Q: The target is a GST N-terminal domain-containing protein from a BD1-7 clade bacterium.

Target sequence: MTAIRWFLAIVLKTLNFLTLPKPVQRTEEEKKAISAALANHSLYHLPGCPFCLKVRRQTHRLQLPIEERDIKANQVFLDELVQGGGRRMVPCLRIDEPNGETRWMYESGDIIAYLQQRFEPTS

Starting minibinder: DEEEEEEEEKFEEFVFLVTFEAVQLALAEIRGDGGNYEKGEAAFDFVAAVQDAVYRVEEGEDPEDVEEEIEELFLHFLVRFLNA

Predicted structure:
């Protein structure tokens, strides 16, 4: 089983790279507005997690500059996720609302739908 | 025991072959213009599902049952891929 796990990990990483979606076109004005809109967003993730990769493929395609917080690399991020969000699960999108409330959005499908609904080009 | 090792080896061969076929199909359709986004997502999703399925066998699920599931996932992948 170890050999096949290594094979699949290599395949997934390679496939992710070779099939990475082309970024949408954005003007510099749009990029500035999006950067401002996302300043209060953070993505908690683990490198190599397929669901986290699915989200990161979308943020790449949509050109979304969201801060990424690797919960393995920094215990503070893991503590924030568990204590604030309530679950030791990734991916999770954190949104710090202007009213002081914090949203914790789990589930890659929900995160992708939120980002697409808000940031998909409306040409 | 020898029987378990043969079953495990057959499952691993199946996983290798089905994954290889999916990757071959995906790479054959990828062009220099960045490829087809939906075809790329279909291939990524299939390989990710196979990875999860292998984990489930390691956790004790029956390889024969999981193999049937992967076959269904592969057919779903083909429909999605070819219709993209």

A: The structures and outcomes discussed here are computed rather than measured, with each design judged at its binding interface.

Q: What do T19Y in the binder's first helix and F44I and A48F in its second do together?

A: This mutant scores far below the starting template. Thr19 sat against the target's Phe7, Leu8 and Val11, and Phe44 against its Leu12, Asn16, Leu53, Lys54 and Arg57, while Ala48 only grazed the surface. The mutant cannot be placed reliably, so its contacts are unknown and no single swap takes the blame.

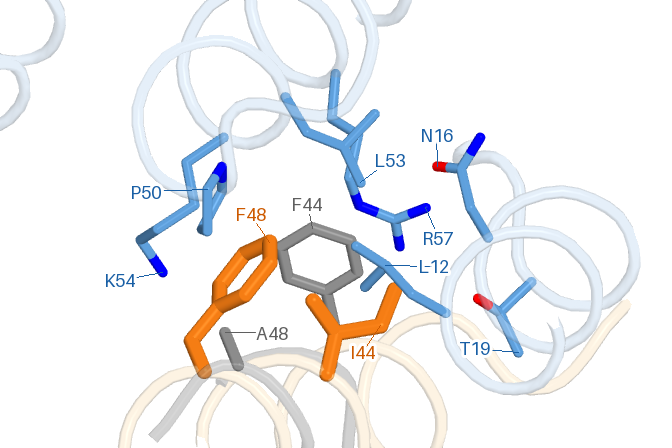
F44I and A48F near the target's Leu12, Pro50 and Leu53, with old side chains gray, new ones orange and target residues blue. Each close-up shows one of several predicted models, with close polar atoms joined by dashes; the text follows the consensus of the predictions, so the two can differ.

Q: What about F16Y, D33E and A48K?

A: They are expected to hurt. In the first helix, Tyr16 keeps phenylalanine's contacts with the target's Ile4 and Phe7, and loop position 33 makes no lasting contact either way. Lys48 reaches the target's Pro50 and Phe51. A charge may suit that nonpolar patch poorly, but the swap is not isolated.

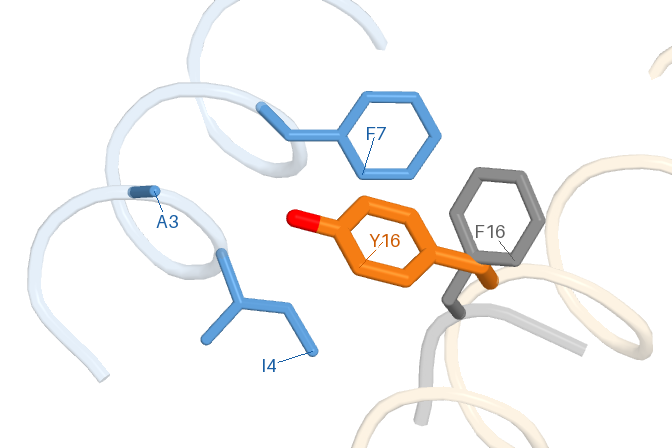
F16Y beside the target's Ala3, Ile4 and Phe7.

Q: And F11T, D33E and A48G?

A: The mutant is a much poorer predicted binder. Thr11, in the first helix, loses phenylalanine's contact with the target's Met1. Glu33 stays free, and Gly48 still skims the target's Leu12 and Pro50. Lost nonpolar contact and glycine's helix-loosening tendency could both contribute, despite small gains elsewhere.

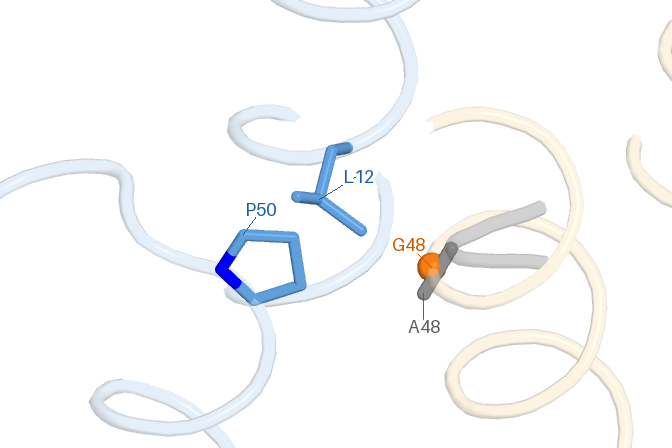
A48G near the target's Leu12 and Pro50.

Q: How does H76S, in the third helix, fare?

A: It is predicted to be tolerated, and the template stays. Neither histidine nor serine makes lasting contact with the target here.

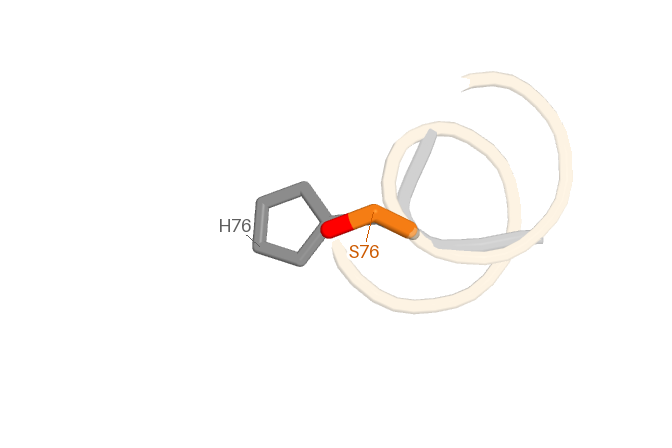
H76S, with no target residue close enough to draw.

Q: What does F44H do alone?

A: It is predicted to destabilize the complex greatly, leaving no trustworthy placement. Phe44 lay among the target's Leu12 and Leu53 and the long side chains of Lys54 and Arg57. Histidine keeps a ring, but is probably too polar for this site.

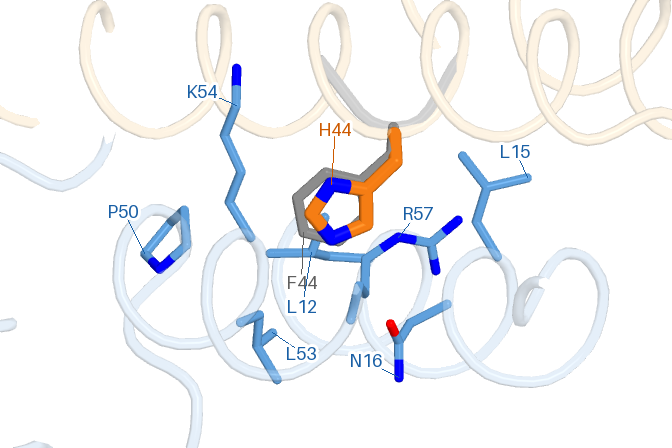
F44H among the target's Leu12, Leu15, Asn16, Leu53, Lys54 and Arg57.

Q: And F16L, I30T and F44L?

A: They score level with the template and are not kept. Leu16 retains the target's Ile4 and Phe7, and Thr30, in the first helix, sits closer to the target's Thr19. Leu44 meets the target's Leu15, Asn16 and Arg57, giving up Leu12, Leu53 and Lys54. In this combination at least, a nonpolar side chain without a ring can serve at 44.

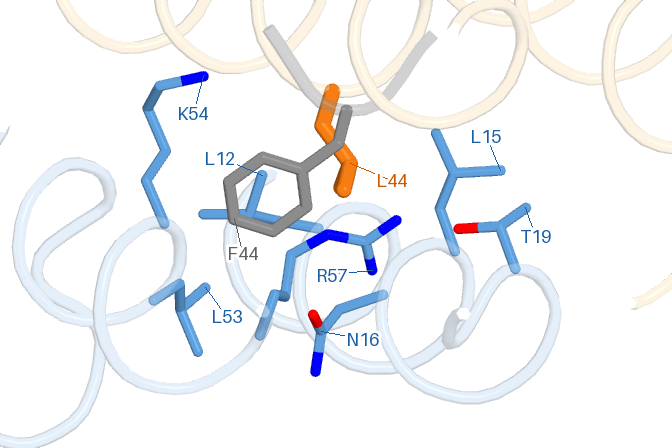
F44L among the target's Leu12, Leu15, Asn16, Leu53, Lys54 and Arg57.

Q: What happens with E8R and E12A in the first helix, plus E41A in the second?

A: The trio is predicted to be damaging. Arg8 only brushes the target's Met1, and Ala12 keeps its Ile4 but loses a hydrogen bond to the Met1 backbone. Ala41 cannot form glutamate's salt bridges to the target's Lys54 and Arg57, and the binder's Asp45 loses its bridge to Lys54 too. The missing charge pairs are a plausible cause.

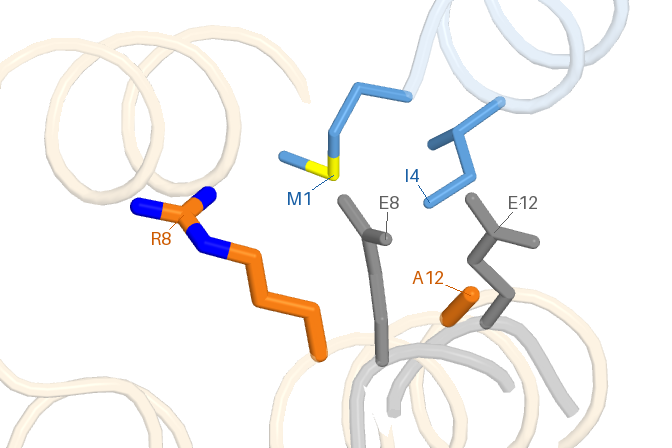
E12A and E8R near the target's Met1 and Ile4.

Q: What about A26G, in the first helix?

A: It scores below the template. Alanine's faint contact with the target's Leu15 disappears. That seems a small loss, so glycine's flexibility may matter too.

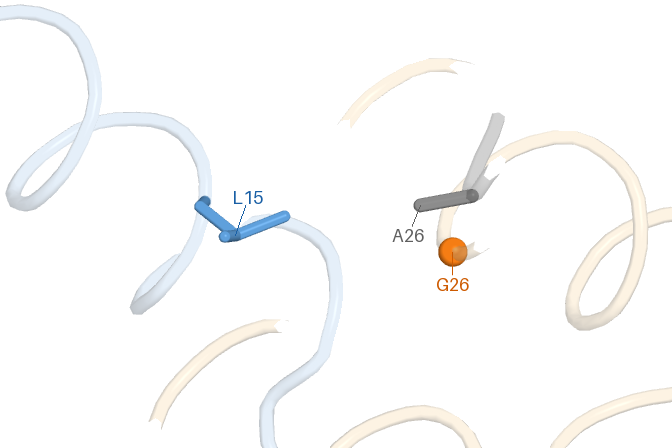
A26G near the target's Leu15.

Q: How do E8R, F16Y and E58D fare?

A: This mutant is a better predicted binder and becomes the template. Arg8 trades contact with the target's Met1 for a light touch on Ile4, and Tyr16 keeps its Ile4 and Phe7. Asp58, in the second helix, leaves Met1 but preserves the salt bridge to the target's Arg5. The binder's Ala48 gains the target's Leu12, while its Glu12 loses the hydrogen bond to Met1. These contacts don't clearly explain the gain, and no swap can be credited alone.

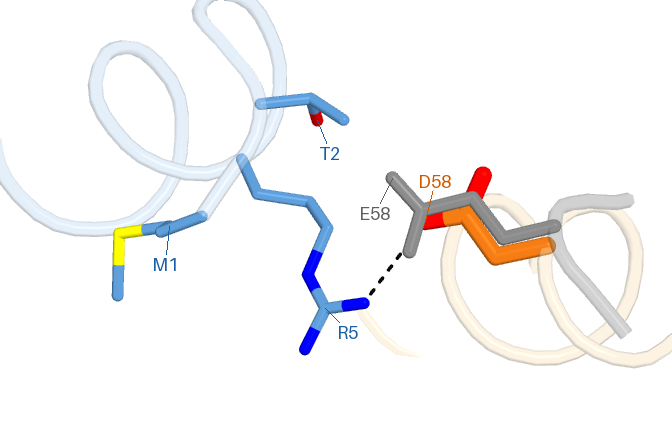
E58D beside the target's Met1, Thr2 and Arg5.

Q: And D65A, in the third helix?

A: It is predicted to be neutral and is not carried forward. Neither side chain engages the target.

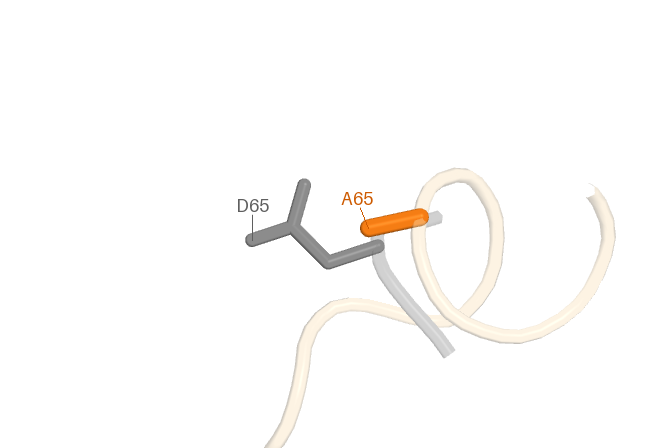
D65A, with no target residue near enough to show.

Q: What does V15F, in the first helix, do?

A: It is expected to hurt. Valine touched the target's Ile4 and Leu8, whereas phenylalanine keeps only Ile4. Other contacts with the target's Val11, Leu12 and Leu15 vanish too, suggesting that the ring nudges the helices out of place.

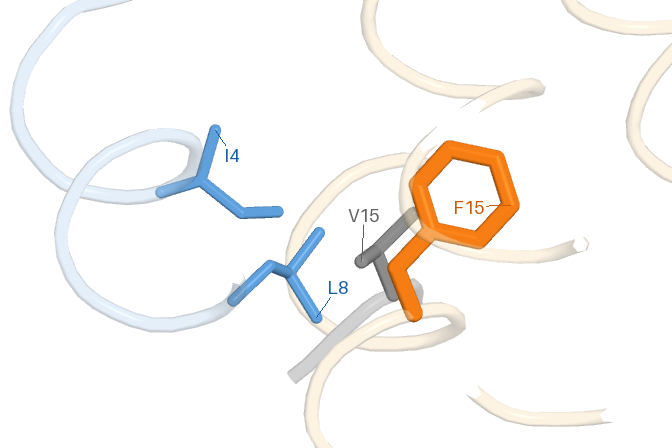
V15F beside the target's Ile4 and Leu8.

Q: What about E41L?

A: It scores far below the template. Glutamate paired with the target's Lys54 and Arg57, but leucine merely grazes Arg57. As with alanine earlier, this basic patch loses an acidic partner, which likely explains the drop.

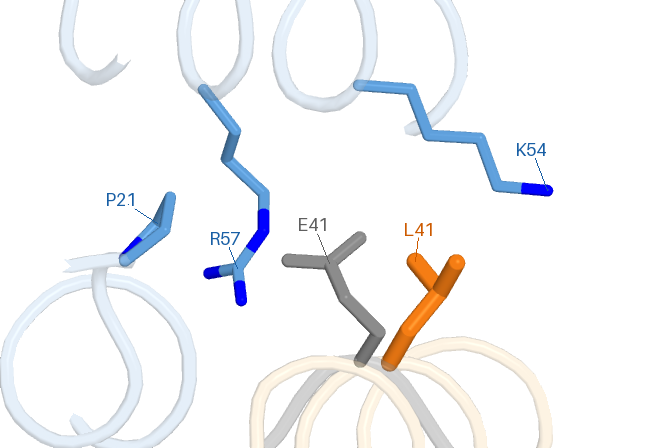
E41L near the target's Pro21, Lys54 and Arg57.

Q: And T19F?

A: It is predicted to be very damaging. Phe19 keeps the target's Leu8 and Val11 but loses its Phe7, and the binder's Val50 and Gln51 come away from Leu8. The space seems too tight for a ring, consistent with the earlier mutant carrying tyrosine here.

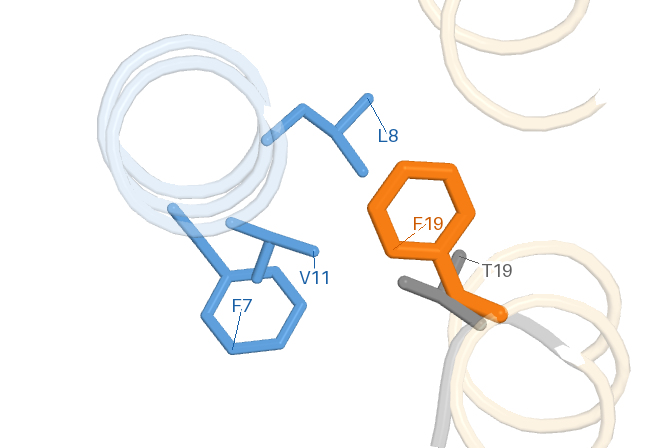
T19F against the target's Phe7, Leu8 and Val11.

Q: How does Q51M, in the second helix, fare?

A: It is predicted to stabilize the complex and joins the template. Glutamine touched only the target's Leu8, while methionine reaches Leu8, Ala9, Leu12 and Pro50. The binder's Tyr37 also gains a hydrogen bond to the target's Arg61, and its Asp52 meets the target's Phe51. Filling a nonpolar hollow with a flexible, nonpolar chain apparently outweighs losing both salt bridges to the target's Lys54.

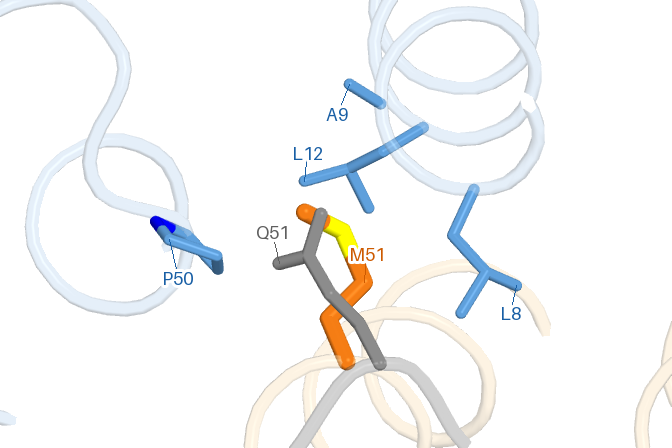
Q51M among the target's Leu8, Ala9, Leu12 and Pro50.

Q: What about D45Y, in the same helix?

A: The result is a far poorer predicted binder. Both side chains lie against the target's Lys54, and the binder's Tyr37 loses its bond to the target's Arg61. The contacts explain little of so large a drop, though added bulk or lost negative charge beside the lysine may contribute.

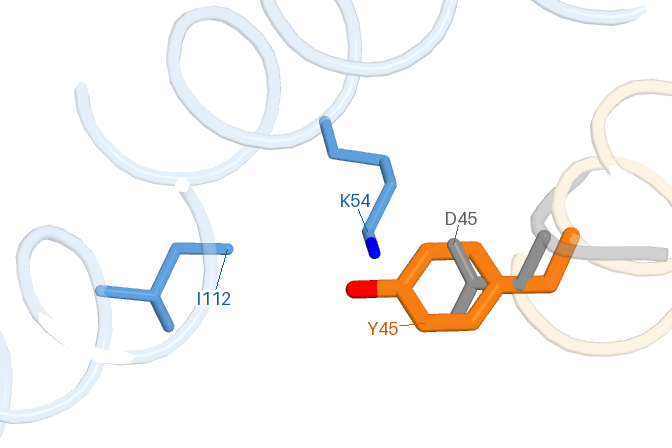
D45Y near the target's Lys54 and Ile112.

Q: And V23A in the first helix, with Y55Q and D58E in the second?

A: They score below the template. Ala23 skims the target's Val11 as valine did, and Gln55 loses tyrosine's faint contact with the target's Arg5. Glu58 keeps the Arg5 salt bridge and regains the target's Met1, while the binder's Asp45 pairs with the target's Lys54 again. Nothing here clearly accounts for the decline.

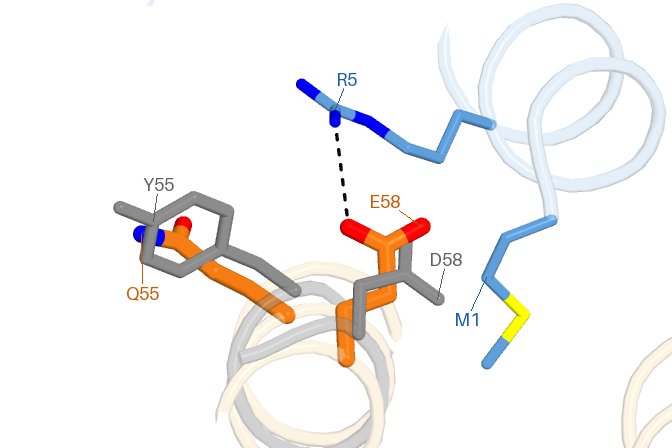
D58E and Y55Q near the target's Met1 and Arg5.

Q: What do T19D, F44W and V47R do?

A: They are expected to hurt badly, and the model finds no dependable placement. The binder's Val47, in the second helix, rested on the target's Val11, Leu12 and Leu15. Charges at 19 and 47 would face nonpolar surface, and tryptophan may crowd position 44, but their effects cannot be separated.

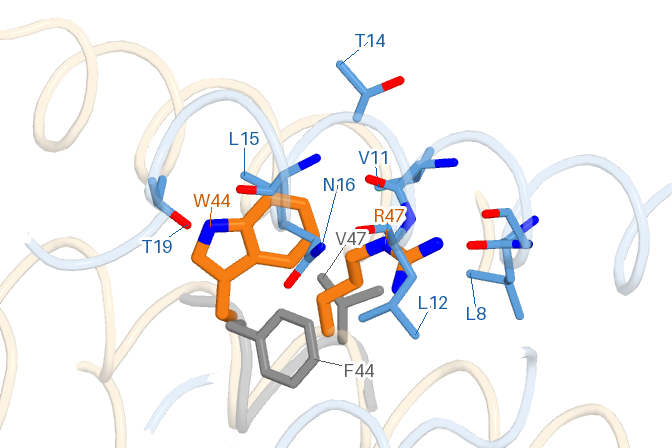
F44W and V47R laid onto the template's pose, near the target's Leu8, Val11, Leu12 and Leu15.

Q: Which design comes out best overall?

A: The one carrying E8R, F16Y, Q51M and E58D. It scores far above the start, with a confidently predicted interface.

Final sequence: DEEEEEEREKFEEFVYLVTFEAVQLALAEIRGDGGNYEKGEAAFDFVAAVMDAVYRVDEGEDPEDVEEEIEELFLHFLVRFLNA

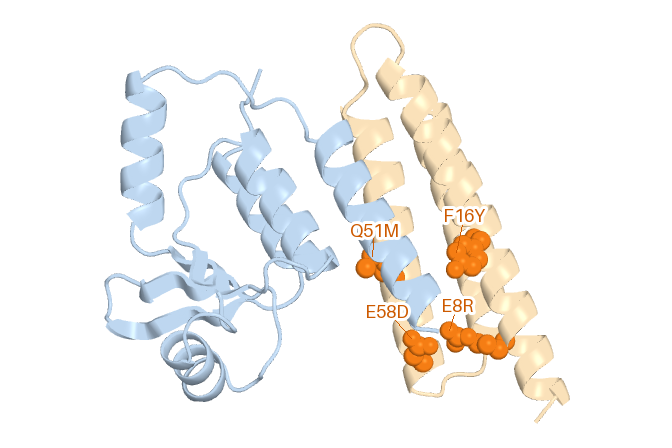
The final complex, with the target pale blue, the binder pale orange and side chains that differ from the start as orange spheres.

Q: What does this target want from a binder?

A: The predictions favor two helices covering the target's nonpolar stretch from Ile4 to Leu15. Binder positions 15 and 19 suit compact side chains such as valine and threonine, while 16 accepts phenylalanine, tyrosine or leucine in the combinations tried. Val47, Val50 and Val54 extend the cover, and methionine at 51 reaches across to the target's Pro50. Position 44 favors phenylalanine, with leucine a possible substitute.

Around this core, the predictions favor acids at binder positions 41, 45 and 58, facing the target's Arg57, Lys54 and Arg5. The binder's Tyr37 adds hydrogen bonds to the target's Gln58 and Arg61.

The changes to avoid are rings at 15, 19 or 45, histidine at 44, loss of the acid at 41, glycine at 26, and probably charges facing the nonpolar stretch. The swaps tried at 65 and 76, away from the interface, make little predicted difference.